Client: The target is an anti-sigma factor from Actinomycetota, possibly a single domain of it: MKADEITLTMPRDRAFYTVAHLVLGGLGIRLNLTIENLEDLQLALDAVLERVRETDEVTITLRLKGGEIETAIGPMRDGVGDELEASGGEEVGLRRILDTLVDRVELSPGEGGDWVKLTKAVEVRSE

My starting design is an antibody Fv: VH: QVQLVQSGAEVKKPGASVKVSCKAFGYGSTVPMLHWVRQAPGQGLEWVGWILISPGLTNYAQKFQGRVTMTRDTSISTAYMELSRLRSDDTAVYYCARLQVGIFGFDIWGQGTMVTVSS VL: DIQMTQSPSSVSASVGDRVTIACRASESIDNKLNWYQQRPGKAPQLLIYAASILQSGVPSRFSGSGSGTDFTLTINSLQPEDFATYYCQQLFFLTGTFGGGTKLEIK

Folding the sequences together gives this model.
């Protein structure tokens, strides 16, 4: 069975975050995500979008795979790998925020640079 | 419609602590992240920190590290900010505010809690 | 830390006037700037996010512009309810820094 996948390419500024949120919300309805899980994923997406490469556009790929939503965002600006590996004493870094909001965070090479992949397990609702 | 309702005014002596509450009301709404902002009389707005309501991860402005603690009780939809070792320059109105995801702005604010620190 | 500088610190104007308020960031923040209005004795209210986008319910006489380090808030045809203090804010990676505020007073 082929996984569902949606790809969105949009301007990289905050004016367009709500577009990505609407797409993610549509998938959330389709998957019966809880409101809490959807909001966690939306906040995680925003945190990653704040680190995209300083170009005109960002690409977001949303995949439904094996009871999980995978969200890939790229290309990232240089140094996001260091932010994801950073371990700060009193400072809350990107890694701690993302680990709180989603189940898995990965950085991998892709078109135009590195990409961040967020994985959230889908919680099935009865109805 | 989400509303944030804060606890009442407090008068404290230097060296004491204060704990301000912020309760969320609203049918079907959640508040995933709450920020705290203060305003001394006649002064501007000063960011104190934030809390992610689940699971309670916090981040504080460096000025307040070691003196501020933000907590929550999700069973009553209430967040708290506690400030210890109070001094007279901590006299301010303390606000809680919701960060609205997607716009990255504080779209809903509590009414404010006046904390007066005087001997 | 990013510093936010507002100017002027106060403005006197009459109903019907056009007012422009400036905000400068110490380093580029792209368009990641918000504007708030605070009426006396009230909590702040979000007016504009992403430098130029009006929050729902905000009258069209308000507009924002700018990118990088220099930003402006413009109020066309002032109304009596617009006499308030205005704050810019950067919220870069969830850490908020406010400008010093601009008090708009009736002339």
């Amino acid at each position: 069975m082929k996984a569902d996948e949606i790809t969105l390419t949009m301007p990289r500024d905050r004016a367009f975050y709500t577009v990505a949120h609407l797409v993610l919300g549509g998938l959330g309805i389709r998957l019966n995500l809880t409101i809490e899980n959807l909001e966690d994923l939306q906040l995680a997406l925003d945190a990653v979008l704040e680190r995209v490469r300083e170009t005109d556009e960002v690409t977001i790929t949303l995949r439904l795979k094996g009871g999980e939503i995978e969200t890939a965002i790229g290309p990232m600006r240089d140094g996001v790998g260091d932010e994801l590996e950073a371990s700060g004493g009193e400072e809350v870094g990107l890694r701690r925020i993302l680990d709180t909001l989603v189940d898995r965070v990965e950085l991998s090479p892709g078109e135009g640079g590195d990409w961040v992949k967020l994985t959230k397990a889908v919680e099935v609702r009865s109805e | 419609q989400v509303q944030l309702v804060q606890s009442g005014a407090e008068v404290k002596k230097p060296g004491a602590s204060v704990k301000v509450s912020c309760k969320a009301f609203g049918y079907g709404s959640t508040v995933p992240m709450l920020h705290w902002v203060r305003q001394a009389p006649g002064q501007g707005l000063e960011w104190v920190g934030w809390i992610l309501i689940s699971p309670g991860l916090t981040n504080y402005a460096q000025k307040f590290q070691g003196r501020v603690t933000m907590t929550r009780d999700t069973s009553i939809s209430t967040a708290y900010m506690e400030l210890s070792r109070l001094r007279s320059d901590d006299t301010a109105v303390y606000y809680c505010a919701r960060l609205q995801v997607g716009i990255f702005g504080f779209d809903i604010w509590g009414q404010g809690t006046m904390v007066t620190v005087s001997s | 830390d990013i510093q936010m500088t507002q100017s002027p610190s106060s403005v006197s104007a009459s109903v019907g006037d056009r007012v422009t308020i400036a905000c400068r960031a110490s380093e580029s923040i792209d368009n990641k700037l918000n504007w708030y209005q605070q009426r006396p004795g009230k909590a702040p209210q979000l007016l504009i996010y992403a430098a130029s986008i009006l929050q729902s319910g905000v009258p069209s006489r308000f507009s924002g512009s700018g990118s990088g380090t220099d930003f402006t808030l413009t109020i066309n045809s002032l109304q009596p309810e617009d006499f308030a203090t205005y704050y810019c804010q950067q919220l870069f990676f969830l850490t908020g820094t406010f400008g010093g505020g601009t008090k708009l007073e009736i002339k």

How does it sit?

Consultant: The structures and binding outcomes here are all computed, not measured. Numbering runs sequentially along each chain. Heavy-chain CDR-H2 lies against target V92, R96, I97 and T100, while CDR-H3 reaches helical residues including R14, L43, D46 and E50. CDR-H1 meets target E36 and E39. The light-chain loops gather around target R12 to A15 and also reach E50 and I97.

Client: The first trial is heavy-chain L57H. The leucine rests on target V92, R96 and I97. Should the variant bind better or worse than the start, our baseline?

Consultant: Far worse, by prediction. No reliable pose emerges, so I can only infer that a polar ring poorly replaces leucine on this largely greasy patch.

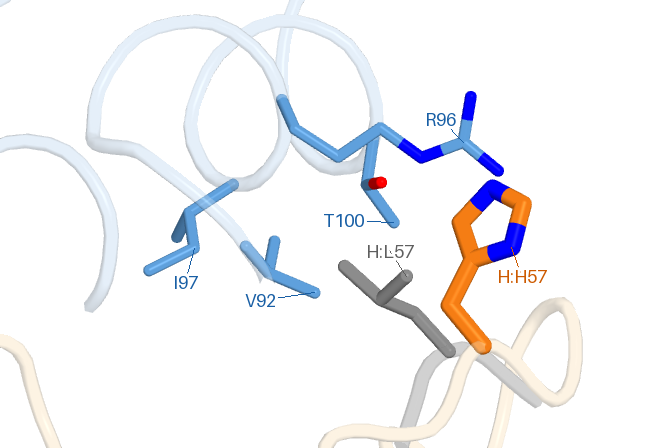
Heavy-chain L57H, with the old side chain gray, the new one orange, and target V92, R96, I97 and T100 blue. Throughout, dashed lines are the polar contacts of just the one model drawn; a bond that most other predictions lack is treated as absent in the text.

Client: Heavy-chain F104, in CDR-H3, touches target R14, D46 and E50. Is F104L harmful or helpful?

Consultant: It is predicted to help, and it becomes the baseline. Leucine keeps those partners and adds target Y17. Light-chain N31 gains a hydrogen bond to target D13, though heavy-chain V101 leaves target H21. The smaller side chain may fit between the helices more easily.

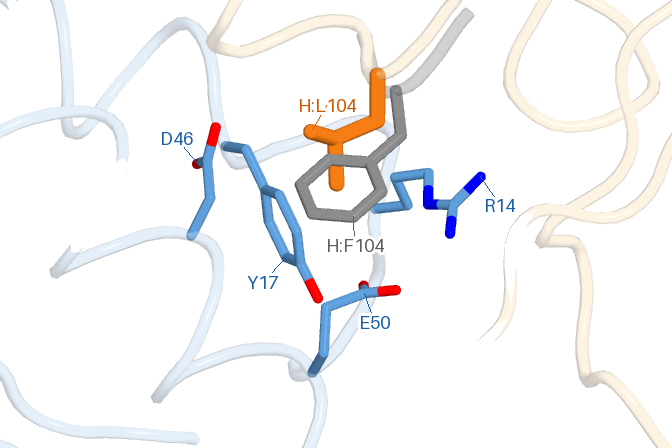
Heavy-chain F104L with target R14, Y17, D46 and E50.

Client: Heavy-chain L57 now touches target V92, R96, I97 and T100. Would you estimate that L57R improves, impairs or maintains binding?

Consultant: It likely impairs binding severely, and the complex cannot be modelled with confidence. Arginine would put a charge on nonpolar surface and beside target R96, both plausible costs. Leucine stays.

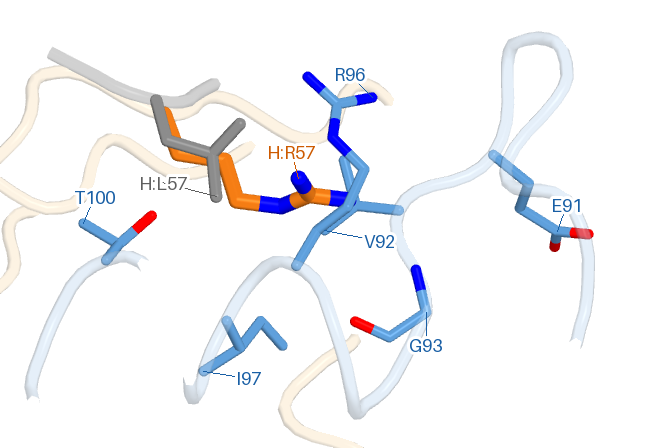
Heavy-chain L57R laid onto the earlier pose, near target V92, R96, I97 and T100.

Client: Heavy-chain V101 lies against target Q42 and L43. Does V101P improve recognition?

Consultant: Yes, predicted recognition improves, and the swap is carried forward. Proline has the same partners, while heavy-chain P32 now reaches target L43. A subtle change in how the loops sit may be responsible, since the contacts at 101 itself don't explain the gain.

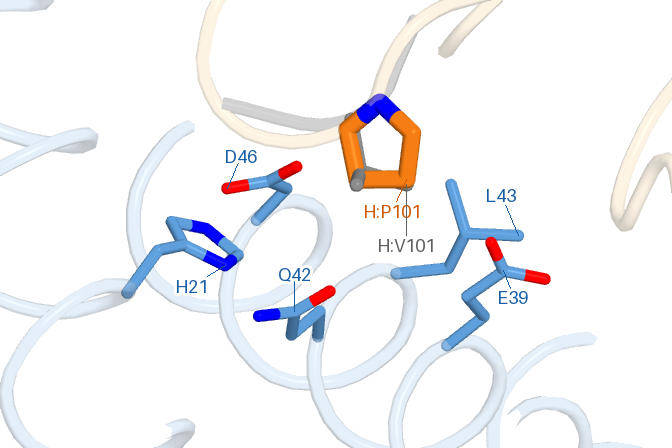
Heavy-chain V101P with target H21, Q42, L43 and D46.

Client: Heavy-chain T58 only grazes target V92. If I order T58V, should I expect better or worse binding?

Consultant: Neither; predicted binding is about the same, so the baseline stands. Valine is just as peripheral, and heavy-chain L57 loses contact with target T100. The threonine hydroxyl seems to contribute little.

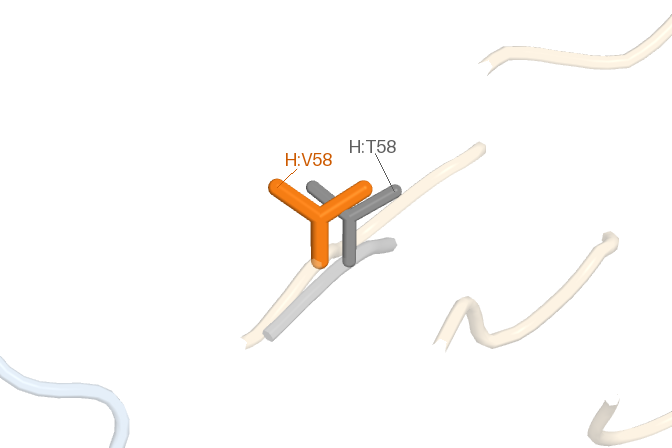
Heavy-chain T58V, with no target residue near enough to draw.

Client: Light-chain L91 hydrogen-bonds to target R14 through its backbone. Does L91H harm or help the complex?

Consultant: It is roughly neutral in the prediction and isn't kept. The bond survives, presumably because it doesn't depend on the side chain. Nearby, light-chain F93 trades target R51 for L43, D46 and A47 without an evident benefit.

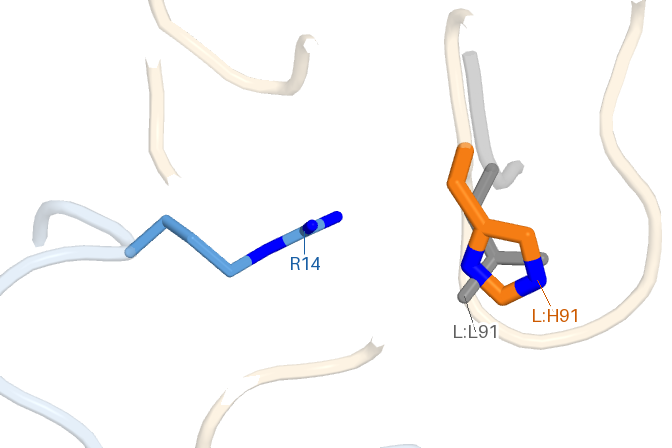
Light-chain L91H with target R14.

Client: Light-chain K32 lies against target R14 and E50, with a salt bridge to E50 and a hydrogen bond to its backbone. What is your estimate for K32Y?

Consultant: Binding is expected to be greatly impaired, so lysine stays. Tyrosine touches both residues but makes neither polar link, and heavy-chain L104 loses target Y17 and E50. New backbone bonds to target R14 elsewhere don't compensate, which suggests the charge pair matters.

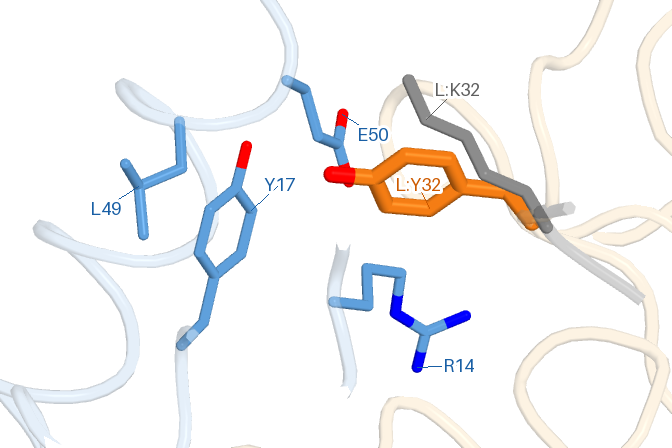
Light-chain K32Y with target R14, Y17, L49 and E50.

Client: Does heavy-chain L57W give better recognition? The baseline leucine contacts target V92, R96 and T100.

Consultant: No, modelled recognition worsens sharply. Tryptophan keeps those partners, but heavy-chain N59 loses target V92, and heavy-chain P32 and P101 lose target L43. Its bulk may unseat the surrounding loops. Taken with histidine and arginine, this points to a site suited to a compact aliphatic side chain.

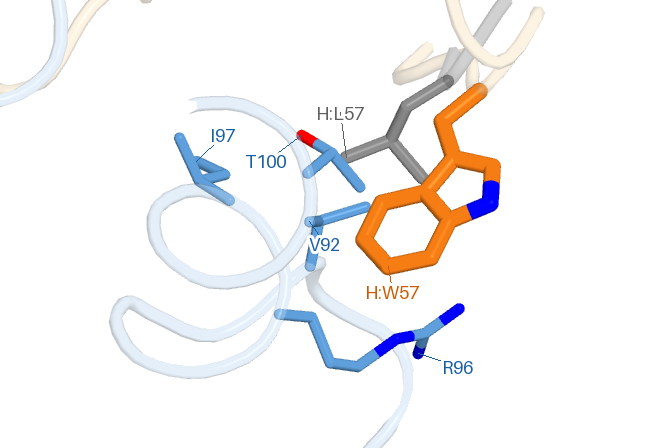
Heavy-chain L57W with target V92, R96, I97 and T100.

Client: Heavy-chain L52, in the same loop, rests on target T100 and L101. Would L52F bind better or worse?

Consultant: About the same, by prediction, so the baseline is unchanged. Phenylalanine holds both contacts and adds target I97. There seems to be room for the ring, but little reward for it.

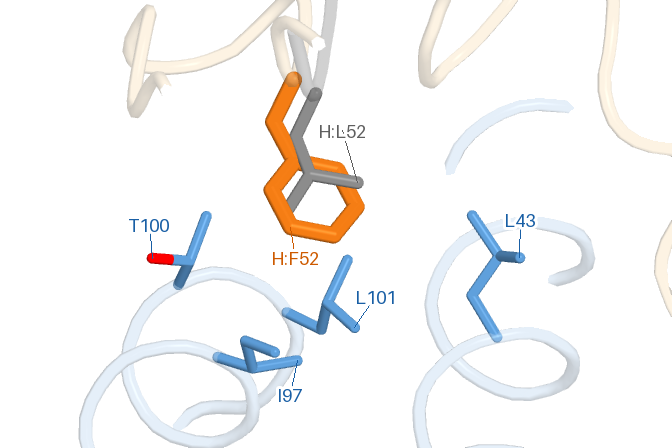
Heavy-chain L52F with target L43, I97, T100 and L101.

Client: Heavy-chain I103, in CDR-H3, just brushes target R14 and T18. Is I103D harmful or helpful?

Consultant: It is predicted to be very harmful, and isoleucine stays. Aspartate finds no consistent partner and the pose shifts. Heavy-chain L104 loses target Y17 and D46, and heavy-chain P32 loses target L43. Isoleucine may support the loop's shape, or a negative charge may be unwelcome near this acidic helix.

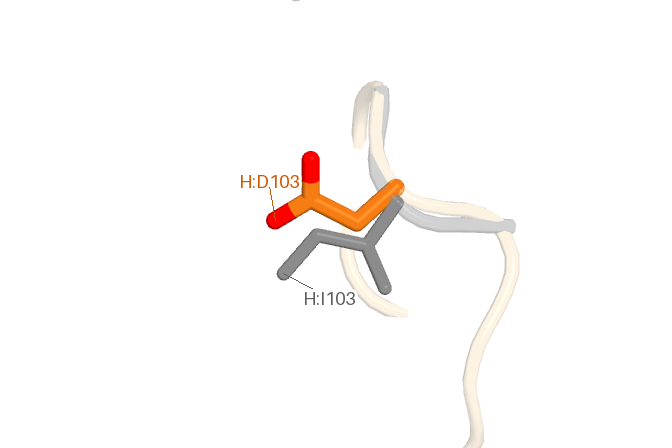
Heavy-chain I103D, with the old binder laid onto the new pose and no target residue near enough to draw.

Client: Back at heavy-chain L52, against target T100 and L101, does L52K improve, impair or maintain binding?

Consultant: It is expected to maintain binding, and it isn't adopted. Lysine keeps target L101, gives up T100 and forms a salt bridge with D40. The new charge pair may roughly offset the lost nonpolar contact.

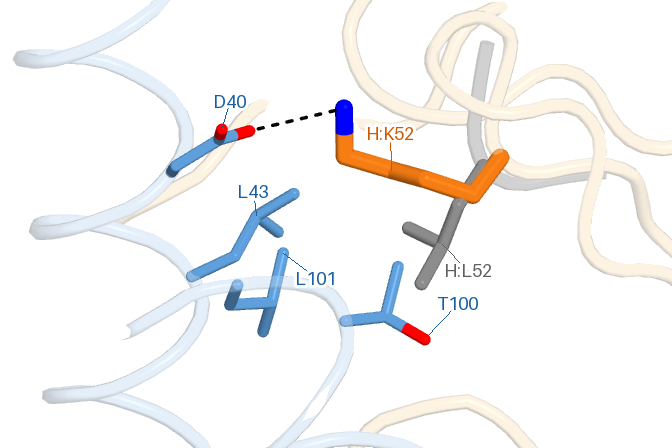
Heavy-chain L52K with target D40, L43, T100 and L101.

Client: Heavy-chain P32, in CDR-H1, touches target E39 and L43. Does P32E improve recognition?

Consultant: No, predicted recognition is far worse, and the swap is dropped. There is no dependable pose to read, but glutamate would face target E36, E39 and D40, making repulsion a likely cause.

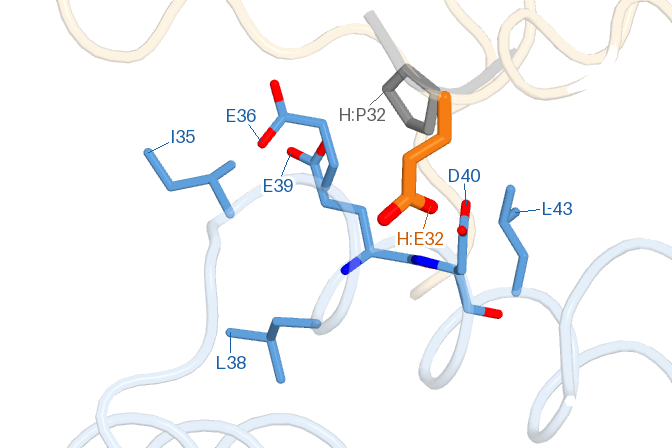
Heavy-chain P32E laid onto the earlier pose, near target E36, E39, D40 and L43.

Client: Heavy-chain P101 sits on target Q42 and L43. If I order P101H, is it the better or worse binder?

Consultant: Neither; computed binding is about level, and proline remains. Histidine loses target L43, but touches H21 and hydrogen-bonds to Q42. That looks like an even trade, so proline's rigidity is apparently not the only way to suit this position.

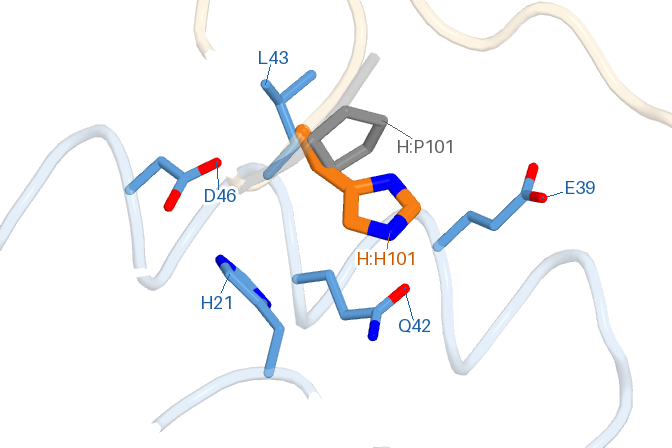
Heavy-chain P101H with target H21, Q42, L43 and D46.

Client: Is heavy-chain L52Y harmful or helpful, replacing that leucine on target T100 and L101?

Consultant: Harmful in the prediction, so leucine stays. Tyrosine keeps both contacts and hydrogen-bonds to target D40. Heavy-chain T30 gains a bond to target E36, but heavy-chain P32 loses target L43. Since phenylalanine and flexible lysine are tolerated, the cost may lie in fitting a hydroxyl on a rigid ring.

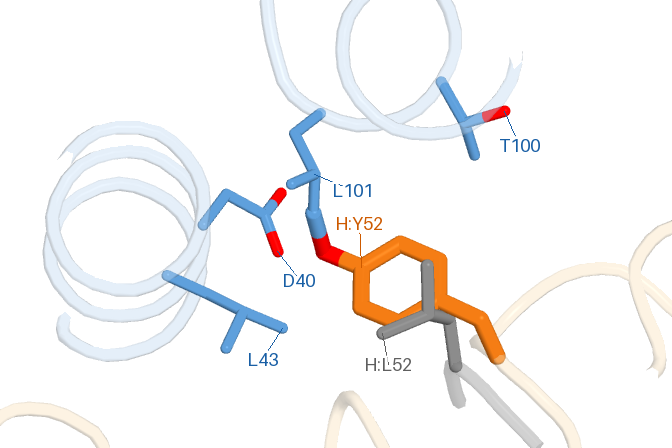
Heavy-chain L52Y with target D40, L43, T100 and L101.

Client: Light-chain N31, in CDR-L1, hydrogen-bonds to D13 in a target loop. How would you estimate N31Y?

Consultant: It is predicted to impair binding heavily and isn't kept. Tyrosine touches target D13 without the bond. Light-chain A50 loses target A15, while heavy-chain L104 and L57 lose target Y17 and T100, respectively. The large ring probably disturbs the fit well beyond its own site.

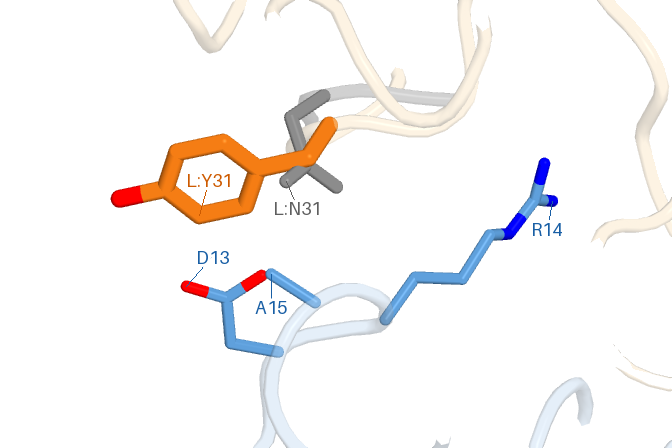
Light-chain N31Y with target D13, R14 and A15.

Client: Does heavy-chain P32R improve recognition over the proline lying on target E39 and L43?

Consultant: Yes, modelled recognition improves, giving a new baseline. Arginine lies along target E36 and E39 and forms a salt bridge with D40, while heavy-chain M33 takes up target L43. Given glutamate's opposite result, charge complementarity is the likely reason.

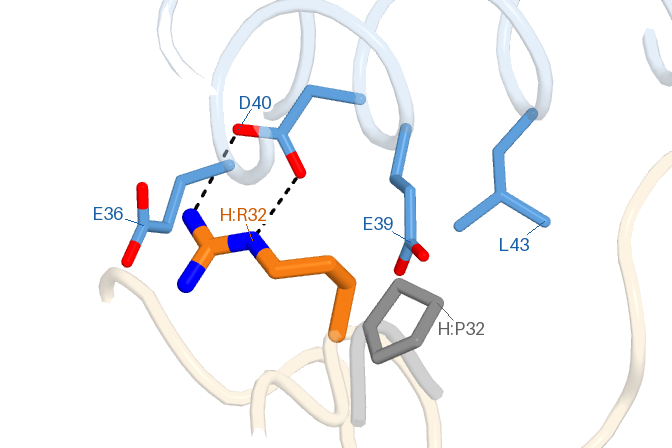
Heavy-chain P32R with target E36, E39, D40 and L43.

Client: Heavy-chain P55, in CDR-H2, rests against target T100. Would P55G bind better or worse?

Consultant: Better; predicted binding improves, and the swap joins the baseline. Glycine scarcely reaches target T100, while heavy-chain T30 gains contact with target E39. The local contacts don't explain the result, though a freer backbone may let the loop settle.

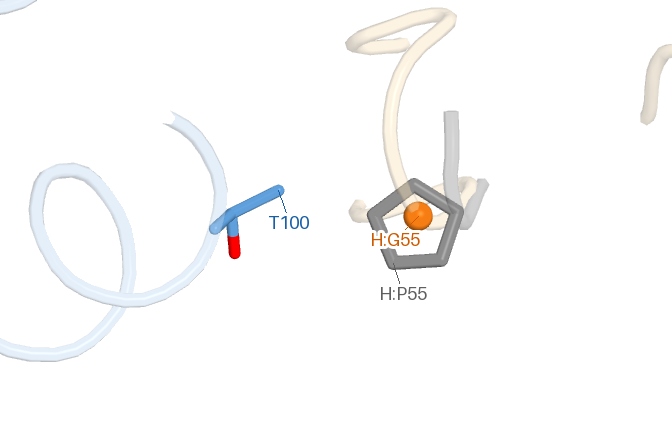
Heavy-chain P55G with target T100.

Client: Which design ranks highest overall?

Consultant: The one carrying heavy-chain P32R/P55G/V101P/F104L, with no light-chain swaps. Its interface is confidently modelled, and it is predicted to bind far better than the start: VH: QVQLVQSGAEVKKPGASVKVSCKAFGYGSTVRMLHWVRQAPGQGLEWVGWILISGGLTNYAQKFQGRVTMTRDTSISTAYMELSRLRSDDTAVYYCARLQPGILGFDIWGQGTMVTVSS VL: DIQMTQSPSSVSASVGDRVTIACRASESIDNKLNWYQQRPGKAPQLLIYAASILQSGVPSRFSGSGSGTDFTLTINSLQPEDFATYYCQQLFFLTGTFGGGTKLEIK

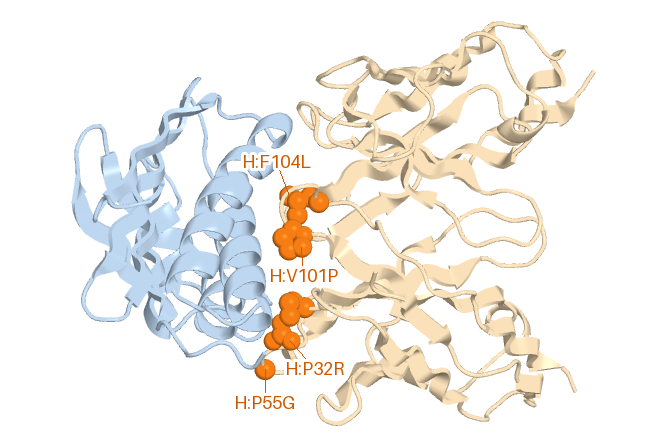
The whole final complex, with the target pale blue, the binder pale orange and the side chains that differ from the start as orange spheres.

Client: What does this target want from a binder?

Consultant: The predictions favor positive charges facing its acidic residues: heavy-chain R32 at target E36, E39 and D40, and light-chain K32 at target E50. They favor a small hydrogen-bonding side chain, light-chain N31, at target D13. They also favor leucine at heavy-chain 57, on the target's V92 to T100 patch, and at heavy-chain 104, beside target R14 and Y17.

Elsewhere in the heavy-chain loops, they prefer glycine to proline at 55, proline or histidine to valine at 101, and isoleucine to aspartate at 103. Heavy-chain 52 accepts leucine, phenylalanine or lysine.

They argue against acids at heavy-chain 32 and 103, against histidine, arginine or tryptophan at heavy-chain 57, and against tyrosine at heavy-chain 52 or light-chain 31 and 32. Matching charge and size appears to count for more here than adding contacts.